# Shaping a minibinder against a CYTH domain

The surface this binder covers is a mix of strand, helix and loop. It belongs to a CYTH domain-containing protein from Pseudomonadota, and it offers aromatic rings, polar side chains and exposed backbone. The binder has 63 residues, arranged as two helices and a tail.

Target: MQEFEAKFSGFSLEKARKLLEVHGYQCVTPEKMMVRKSFHVKGNSNKWGRVRNEGDKITLTIKEITKDNDISGVQEAEVVINSFEEGESVLKMCGLYEVSFQETKREIWKKNDVEVMIDTWPGLRSFIEVESKDALTVQNACAELGLDYSHAMFGGVDVVYMKELNLPASYINKLSVITFKNPPKAAA

Starting binder: MDEDRDDRRREEARELFQRRMEKLERAIKAAKSPEVREMLLQAMARLQEAYQRLMRRSRPFSN

This is the structural model for those sequences.
């Protein structure tokens, strides 16, 4: 279970792969197209759902904030399912409504207890996510890779959209569709 | 609107976090003692963990 991460932008896919290979990481999941739909609960901003096709499996996920004033109080339940469409139907029948559809690409590399994802989102160059169970391990892995931690980004992909395309989180987080055919474009 | 207030609070938290991380990075770069450097790295790790736990309470953009 990976809990903490640091993001670094400015990579081509080839450059990221070479960096990881030289430092002894092994590719455990080759690049795969992933698609997802996100679902919200009307009147309850503390709970949300997702159906995601990860290429080799389809997952149905619910996340919920369960404790007031506890910064670590997010719970997650996730199952592997056989059908993306049936997962959507289950969430809709439970009263959740669809808010977004997104396409992404992800490649996963691993060394010891560190995972490094190479992510490509529509409109962006590839970026690296270094993940581990604790932040000190993340810091040390980044240093080993020669990544300048003062340039690390912490947050969702919205921070990368802001950096590369000057698109604020308030805009990106409200888009109902993000695809490679029709990607978000830089602000005028 | 509650979304606009939440967005502004999140941005303020992010800015504060960034300033504190920048201060720690400068102190780590200037540290001459291995013991001081290690203490600063652990402080930076604790700050990052606190921030990322706080941000988990927000609806994720993609995850």
């Amino acid at each position: 279970m990976q809990e903490f991460e640091a993001k670094f932008s400015g990579f081509s896919l080839e450059k990221a792969r070479k960096l990881l290979e030289v430092h002894g990481y092994q590719c455990v999941t080759p690049e795969k197209m992933m698609v997802r739909k996100s679902f919200h609960v009307k009147g309850n901003s503390n709970k949300w759902g997702r159906v995601r096709n990860e290429g080799d499996k389809i997952t149905l996920t619910i996340k919920e904030i369960t404790k007031d004033n506890d910064i670590s109080g997010v719970q997650e339940a996730e199952v592997v399912i056989n059908s993306f469409e049936e997962g959507e139907s289950v969430l809709k029948m439970c009263g959740l409504y669809e808010v977004s559809f997104q396409e992404t690409k992800r490649e996963i590399w691993k060394k010891n207890d560190v995972e490094v994802m190479i992510d490509t989102w529509p409109g962006l160059r590839s970026f690296i996510e270094v993940e581990s169970k604790d932040a000190l391990t993340v810091q040390n892995a980044c240093a080993e890779l020669g990544l300048d931690y003062s340039h690390a980004m912490f947050g969702g992909v919205d921070v990368v959209y802001m950096k590369e395309l000057n698109l604020p989180a308030s805009y990106i987080n409200k888009l109902s569709v993000i695809t490679f055919k029709n990607p978000p474009k830089a602000a005028a | 609107m509650d979304e606009d207030r939440d967005d502004r609070r999140r941005e303020e938290a992010r800015e504060l976090f960034q300033r504190r991380m920048e201060k720690l990075e400068r102190a780590i770069k200037a540290a001459k003692s291995p013991e001081v450097r290690e203490m600063l790295l652990q402080a930076m790790a604790r700050l990052q963990e606190a921030y990322q736990r706080l941000m988990r309470r927000s609806r994720p953009f993609s995850n």

All structures and binding effects described here are predicted by computer, not measured in a laboratory. Each mutant is built on the running best and compared with it.

## Aspartate 7 to tyrosine

Asp7, in the binder's first helix, only grazes the target's Ser170. Tyrosine is predicted to be tolerated here. The ring rests against Ser170, but this peripheral contact seems to add little, and the starting design remains the running best.

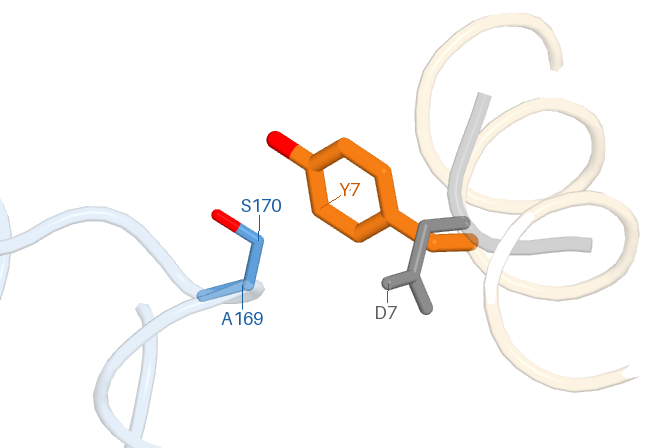
Aspartate 7 to tyrosine near Ala169 and Ser170, with the old side chain in gray, the new one in orange and target residues in blue. In every panel, a dashed line is a polar contact in that particular model; the description keeps to bonds found in a majority of the models.

## Phenylalanine 61 to threonine

In the binder's tail, Phe61 brushes the target's Asn173. The threonine mutant comes out level in the prediction and is not kept. Thr61 lies against Asn173 and hydrogen-bonds to it, perhaps just making up for the lost ring.

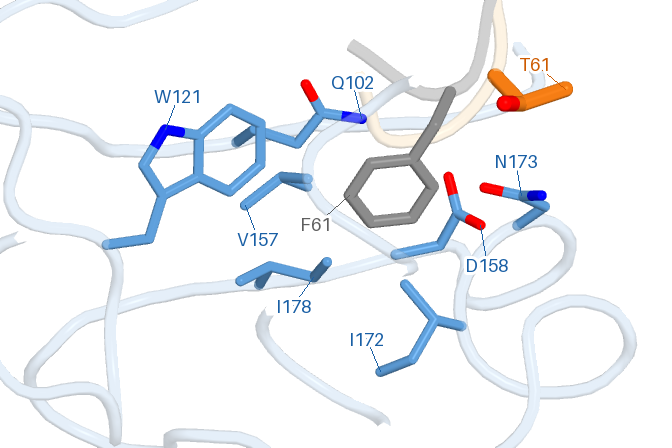
Phenylalanine 61 to threonine, with target residues including Gln102, Val157 and Asn173.

## Glutamine 52 to phenylalanine

From the binder's second helix, Gln52 leans on the target's Phe4 and hydrogen-bonds to the backbone of Glu5. The substitution is predicted to be severely damaging and is dropped. No reliable binding arrangement emerges, probably because a phenyl ring is bulkier and cannot replace the amide's hydrogen bond.

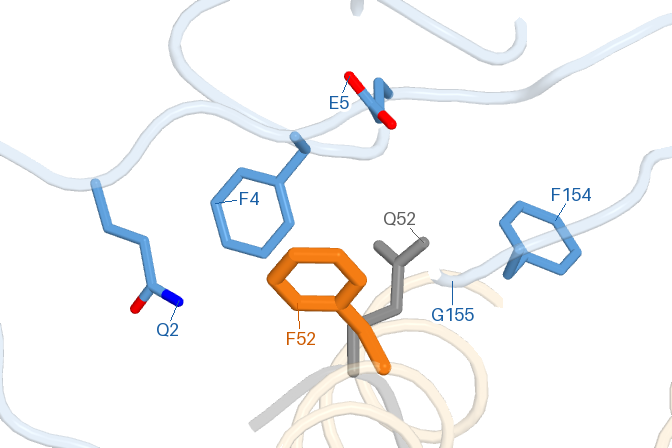
Glutamine 52 to phenylalanine beside the target's Phe4, Glu5 and Phe154.

## Glutamine 48 to leucine, leucine 54 to arginine, serine 62 to asparagine

The binder's Gln48, in the second helix, hydrogen-bonds to the target's Tyr149 and Glu5 backbone while touching Ala135 and Phe154. Further along, Leu54 meets the target's Ile71, and in the tail the backbone of Ser62 bonds to the target's Arg36.

This mutant comes out far behind in the prediction and is discarded. Its placement on the target is uncertain. Leucine's inability to hydrogen-bond through its side chain is a plausible cause, but the blame cannot be divided among the substitutions.

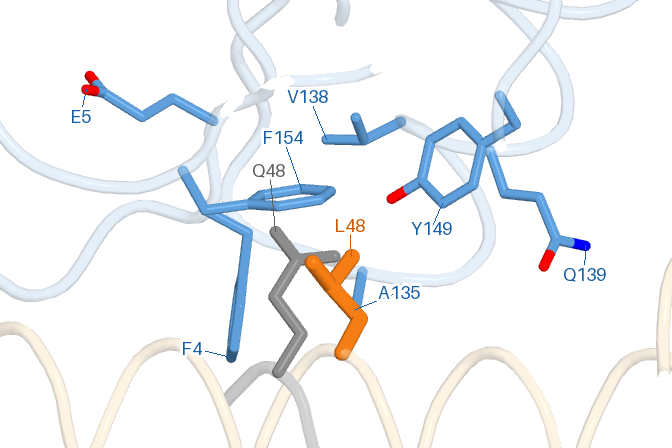
Glutamine 48 to leucine among target residues including Glu5, Ala135, Tyr149 and Phe154.

## Asparagine 63 to serine

The binder's terminal Asn63 makes glancing contact with the target's Arg36 and Arg52. Serine is predicted to be neutral, so the running best stands. It skims Arg36 and Arg50 just as lightly, suggesting that neither small polar residue contributes much.

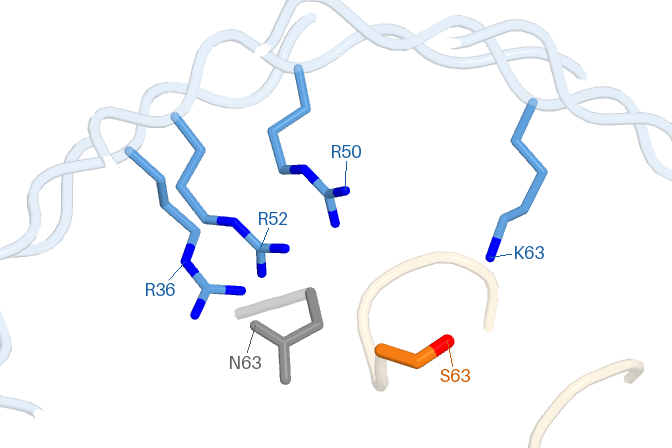
Asparagine 63 to serine near the target's Arg36, Arg50 and Arg52.

## Glutamate 49 to glutamine

Glu49, in the binder's second helix, touches the target's Phe4 and Ala135 and hydrogen-bonds to the Ala135 backbone. It also lies near the like-charged Asp134.

In the prediction, glutamine falls far behind, and it is set aside. The mutant finds no dependable position on the target. Removing a repulsion might have been expected to help, and the contacts do not explain the loss.

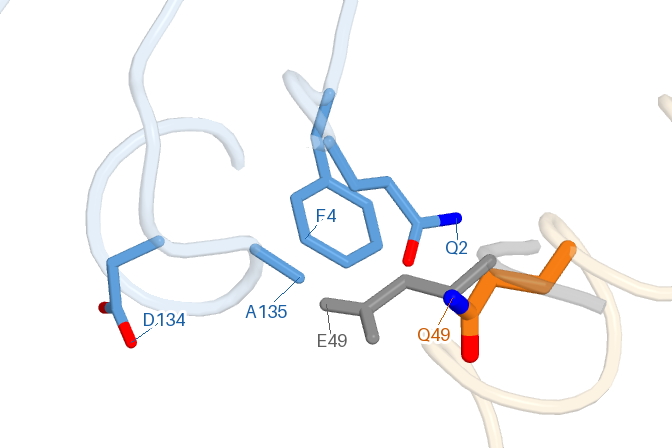
Glutamate 49 to glutamine beside the target's Phe4, Asp134 and Ala135.

## Proline 60 to phenylalanine

Pro60, in the binder's tail, sits against the target's Trp48. The phenylalanine mutant comes out ahead in the prediction and becomes the running best.

The new ring contacts the target's Asn173 instead. The binder's Phe61 now reaches the target's Gln102, and its Arg14 forms a salt bridge with the target's Asp158. Replacing a rigid proline with a large hydrophobic residue may let the tail settle more fully.

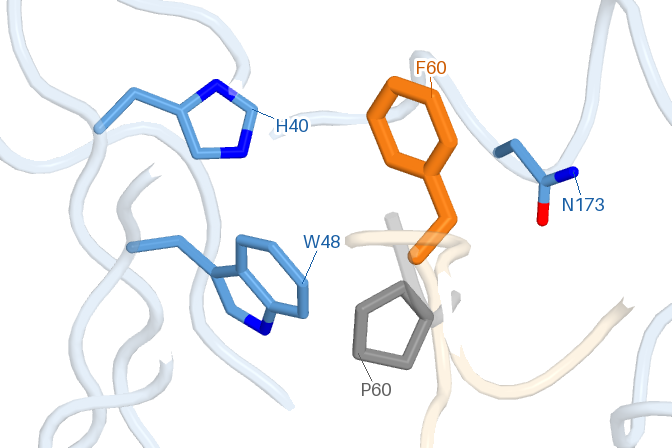
Proline 60 to phenylalanine, with the target's His40, Trp48 and Asn173.

## Arginine 56 to tyrosine

At the end of the binder's second helix, Arg56 hydrogen-bonds to the backbone of the target's Glu3. Tyrosine is predicted to be damaging and is not retained.

The ring lies on the target's Ile71 and Val74, and the binder shifts. Its Arg57 gains a salt bridge to the target's Asp68, but Arg59 leaves the target's His40 and Trp48, and Phe60 leaves Asn173. The new hydrophobic contact apparently does not repay the lost hydrogen bond and loosened tail.

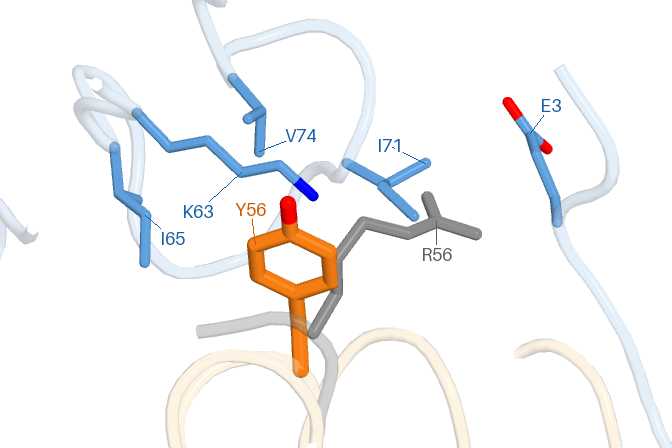
Arginine 56 to tyrosine among target residues including Glu3, Ile71 and Val74.

## Methionine 44 to arginine

Met44, in the binder's second helix, rests on the target's Gln139 and Tyr149. Arginine is predicted to be advantageous, and it joins Phe60 in the running best.

Arg44 keeps both contacts and adds hydrogen bonds to Gln139, which the binder's Gln48 now bonds to as well. Arginine probably suits this partly polar patch because its long stem packs like methionine while its tip donates hydrogen bonds.

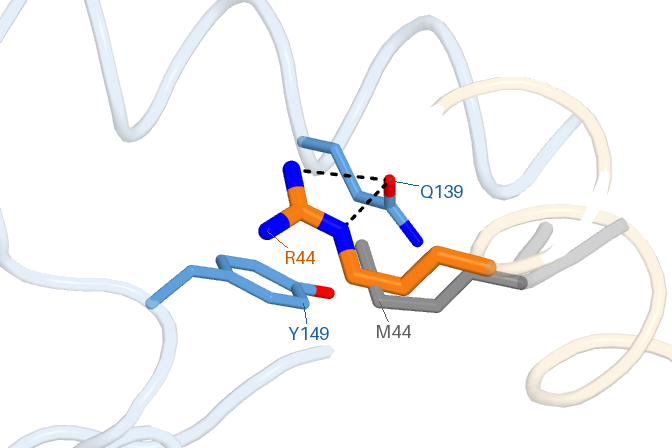
Methionine 44 to arginine against the target's Gln139 and Tyr149.

## Methionine 21 to arginine

From the binder's first helix, Met21 touches the target's Tyr149 and Phe154. The prediction shows little change with arginine, and methionine stays.

Arg21 still meets Phe154 and hydrogen-bonds to the target backbone at Tyr149, Ser150 and Ala152. However, the binder's Arg44 backbone and Gln48 lose their bonds to Gln139, so gains and losses may cancel.

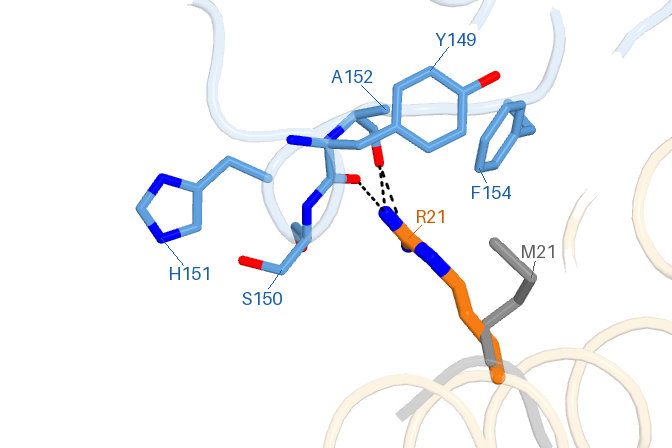
Methionine 21 to arginine near the target's Tyr149, Ser150, Ala152 and Phe154.

## Serine 62 to leucine

In the running best, the tail's Ser62 has no lasting contact with the target. Leucine is predicted to be tolerated, without earning a place. It finds no consistent partner either, which likely explains the tie.

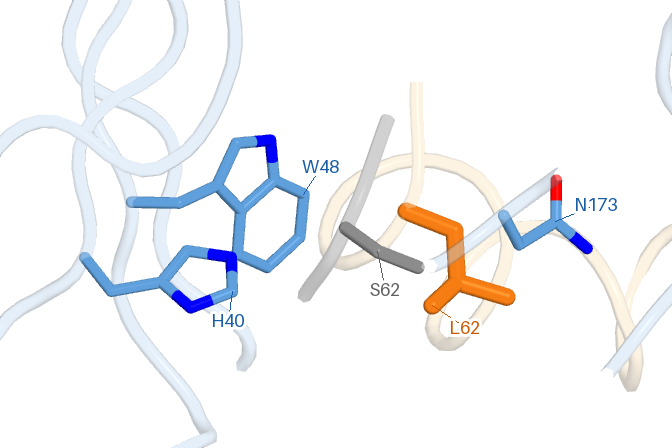
Serine 62 to leucine, with the target's His40, Trp48 and Asn173.

## Glutamine 42 to phenylalanine

Gln42, in the binder's second helix, is only just within reach of the target's Leu136. This mutant comes out about even in the prediction and is left aside. The ring never settles on the target, suggesting that the position lies outside the working interface.

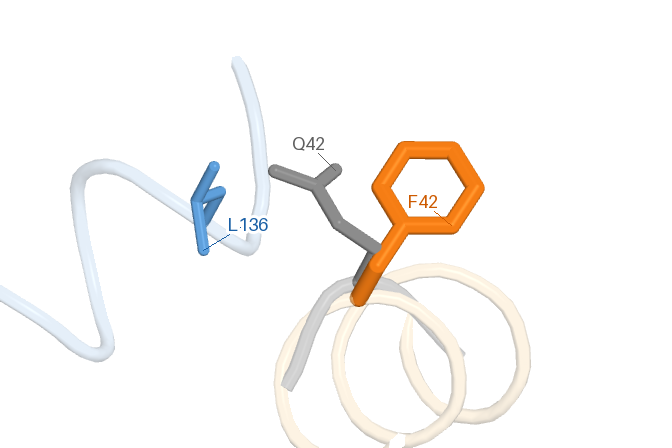
Glutamine 42 to phenylalanine near the target's Leu136.

## Glutamine 48 to tyrosine

The binder's Gln48 now hydrogen-bonds to the target's Gln139, Tyr149 and Glu5 backbone, and still touches Ala135 and Phe154. Tyrosine is predicted to be highly damaging, so glutamine remains.

No trustworthy complex results. Like the earlier leucine, tyrosine lacks an amide, and this time the substitution acts alone. The site seems to need a compact group that both donates and accepts hydrogen bonds.

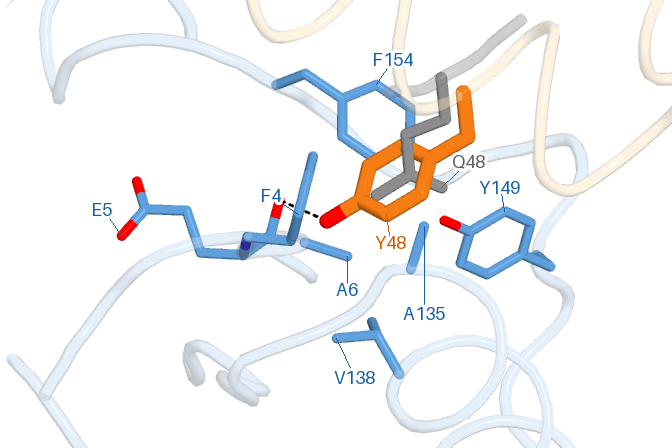
Glutamine 48 to tyrosine among target residues including Glu5, Ala135, Tyr149 and Phe154.

## Arginine 59 to proline, serine 62 to leucine, asparagine 63 to histidine

None of these binder tail residues holds a persistent target contact in the running best. Together, the substitutions come out ahead in the prediction, and all are carried forward.

Pro59 lies on the target's Trp48. Leu62 touches Asn173 and pairs backbone to backbone with Val157, while the His63 backbone bonds to Arg36. The binder's Phe60 now occupies the target surface around Trp48, Arg50 and Lys63. Proline may stiffen the tail into a shape that fits, but only leucine was tested alone, and it made no difference then.

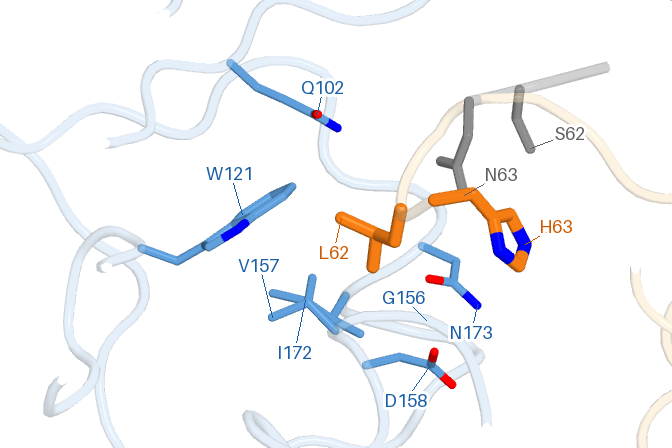
Serine 62 to leucine and asparagine 63 to histidine near the target's Val157 and Asn173, with the old binder laid onto the new pose.

## Glutamate 25 to glutamine, arginine 44 to asparagine, phenylalanine 60 to leucine

The binder's Glu25, in the first helix, touches the target's Ser150. Arg44 bonds to Gln139 and lies against it and Tyr149. Phe60 contacts the target's Trp48, Gly49, Arg50, Thr61 and Lys63.

The combination comes out behind in the prediction and is not adopted. Gln25 gains contacts with Gln139 and Tyr149, but Asn44 keeps only its hydrogen bond, and Leu60 leaves the Trp48 patch for Asn173. Lost packing is a likely cause, though no single substitution can be blamed.

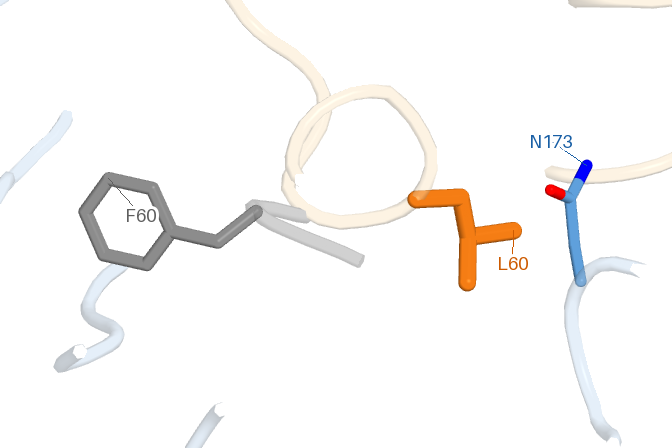
Phenylalanine 60 to leucine beside the target's Asn173, with the old binder laid onto the new pose.

## The resulting design

The best design overall carries Arg44, Pro59, Phe60, Leu62 and His63. It comes out far ahead of the start in the prediction, with a confidently modelled interface.

Final binder: MDEDRDDRRREEARELFQRRMEKLERAIKAAKSPEVREMLLQARARLQEAYQRLMRRSPFFLH

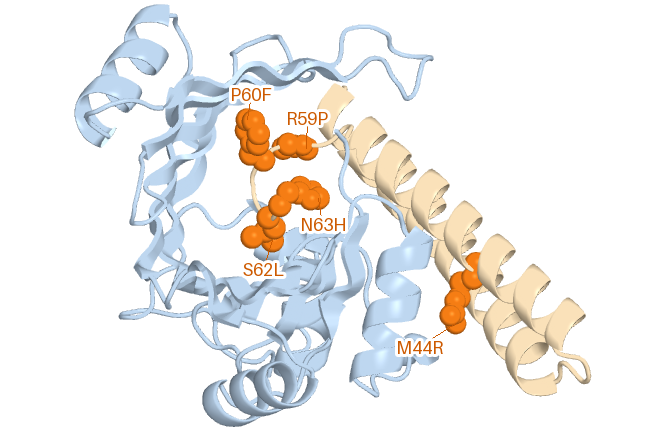
The whole final complex, with the target in pale blue, the binder in pale orange and side chains that differ from the start as orange spheres.

## What this target wants

The predictions favor a second helix with glutamine at binder positions 48 and 52, bonding to the target's Glu5 backbone, and glutamate at 49. Position 44 does well with a long, polar-tipped side chain that spans the target's Gln139 and Tyr149. The binder's Phe17, Met21 and Tyr51 cover the target's Phe154, although arginine is tolerated at 21.

In the tail, the predictions favor an aromatic ring at 60 and the combination of Pro59, Leu62 and His63, with contacts running from the target's Trp48 to Val157 and Asn173.

They argue against aromatic replacements at binder positions 48, 52 and 56, and against swapping Glu49 for glutamine despite its acidic neighbor. Adding rings at peripheral positions 7 and 42 brings no predicted gain.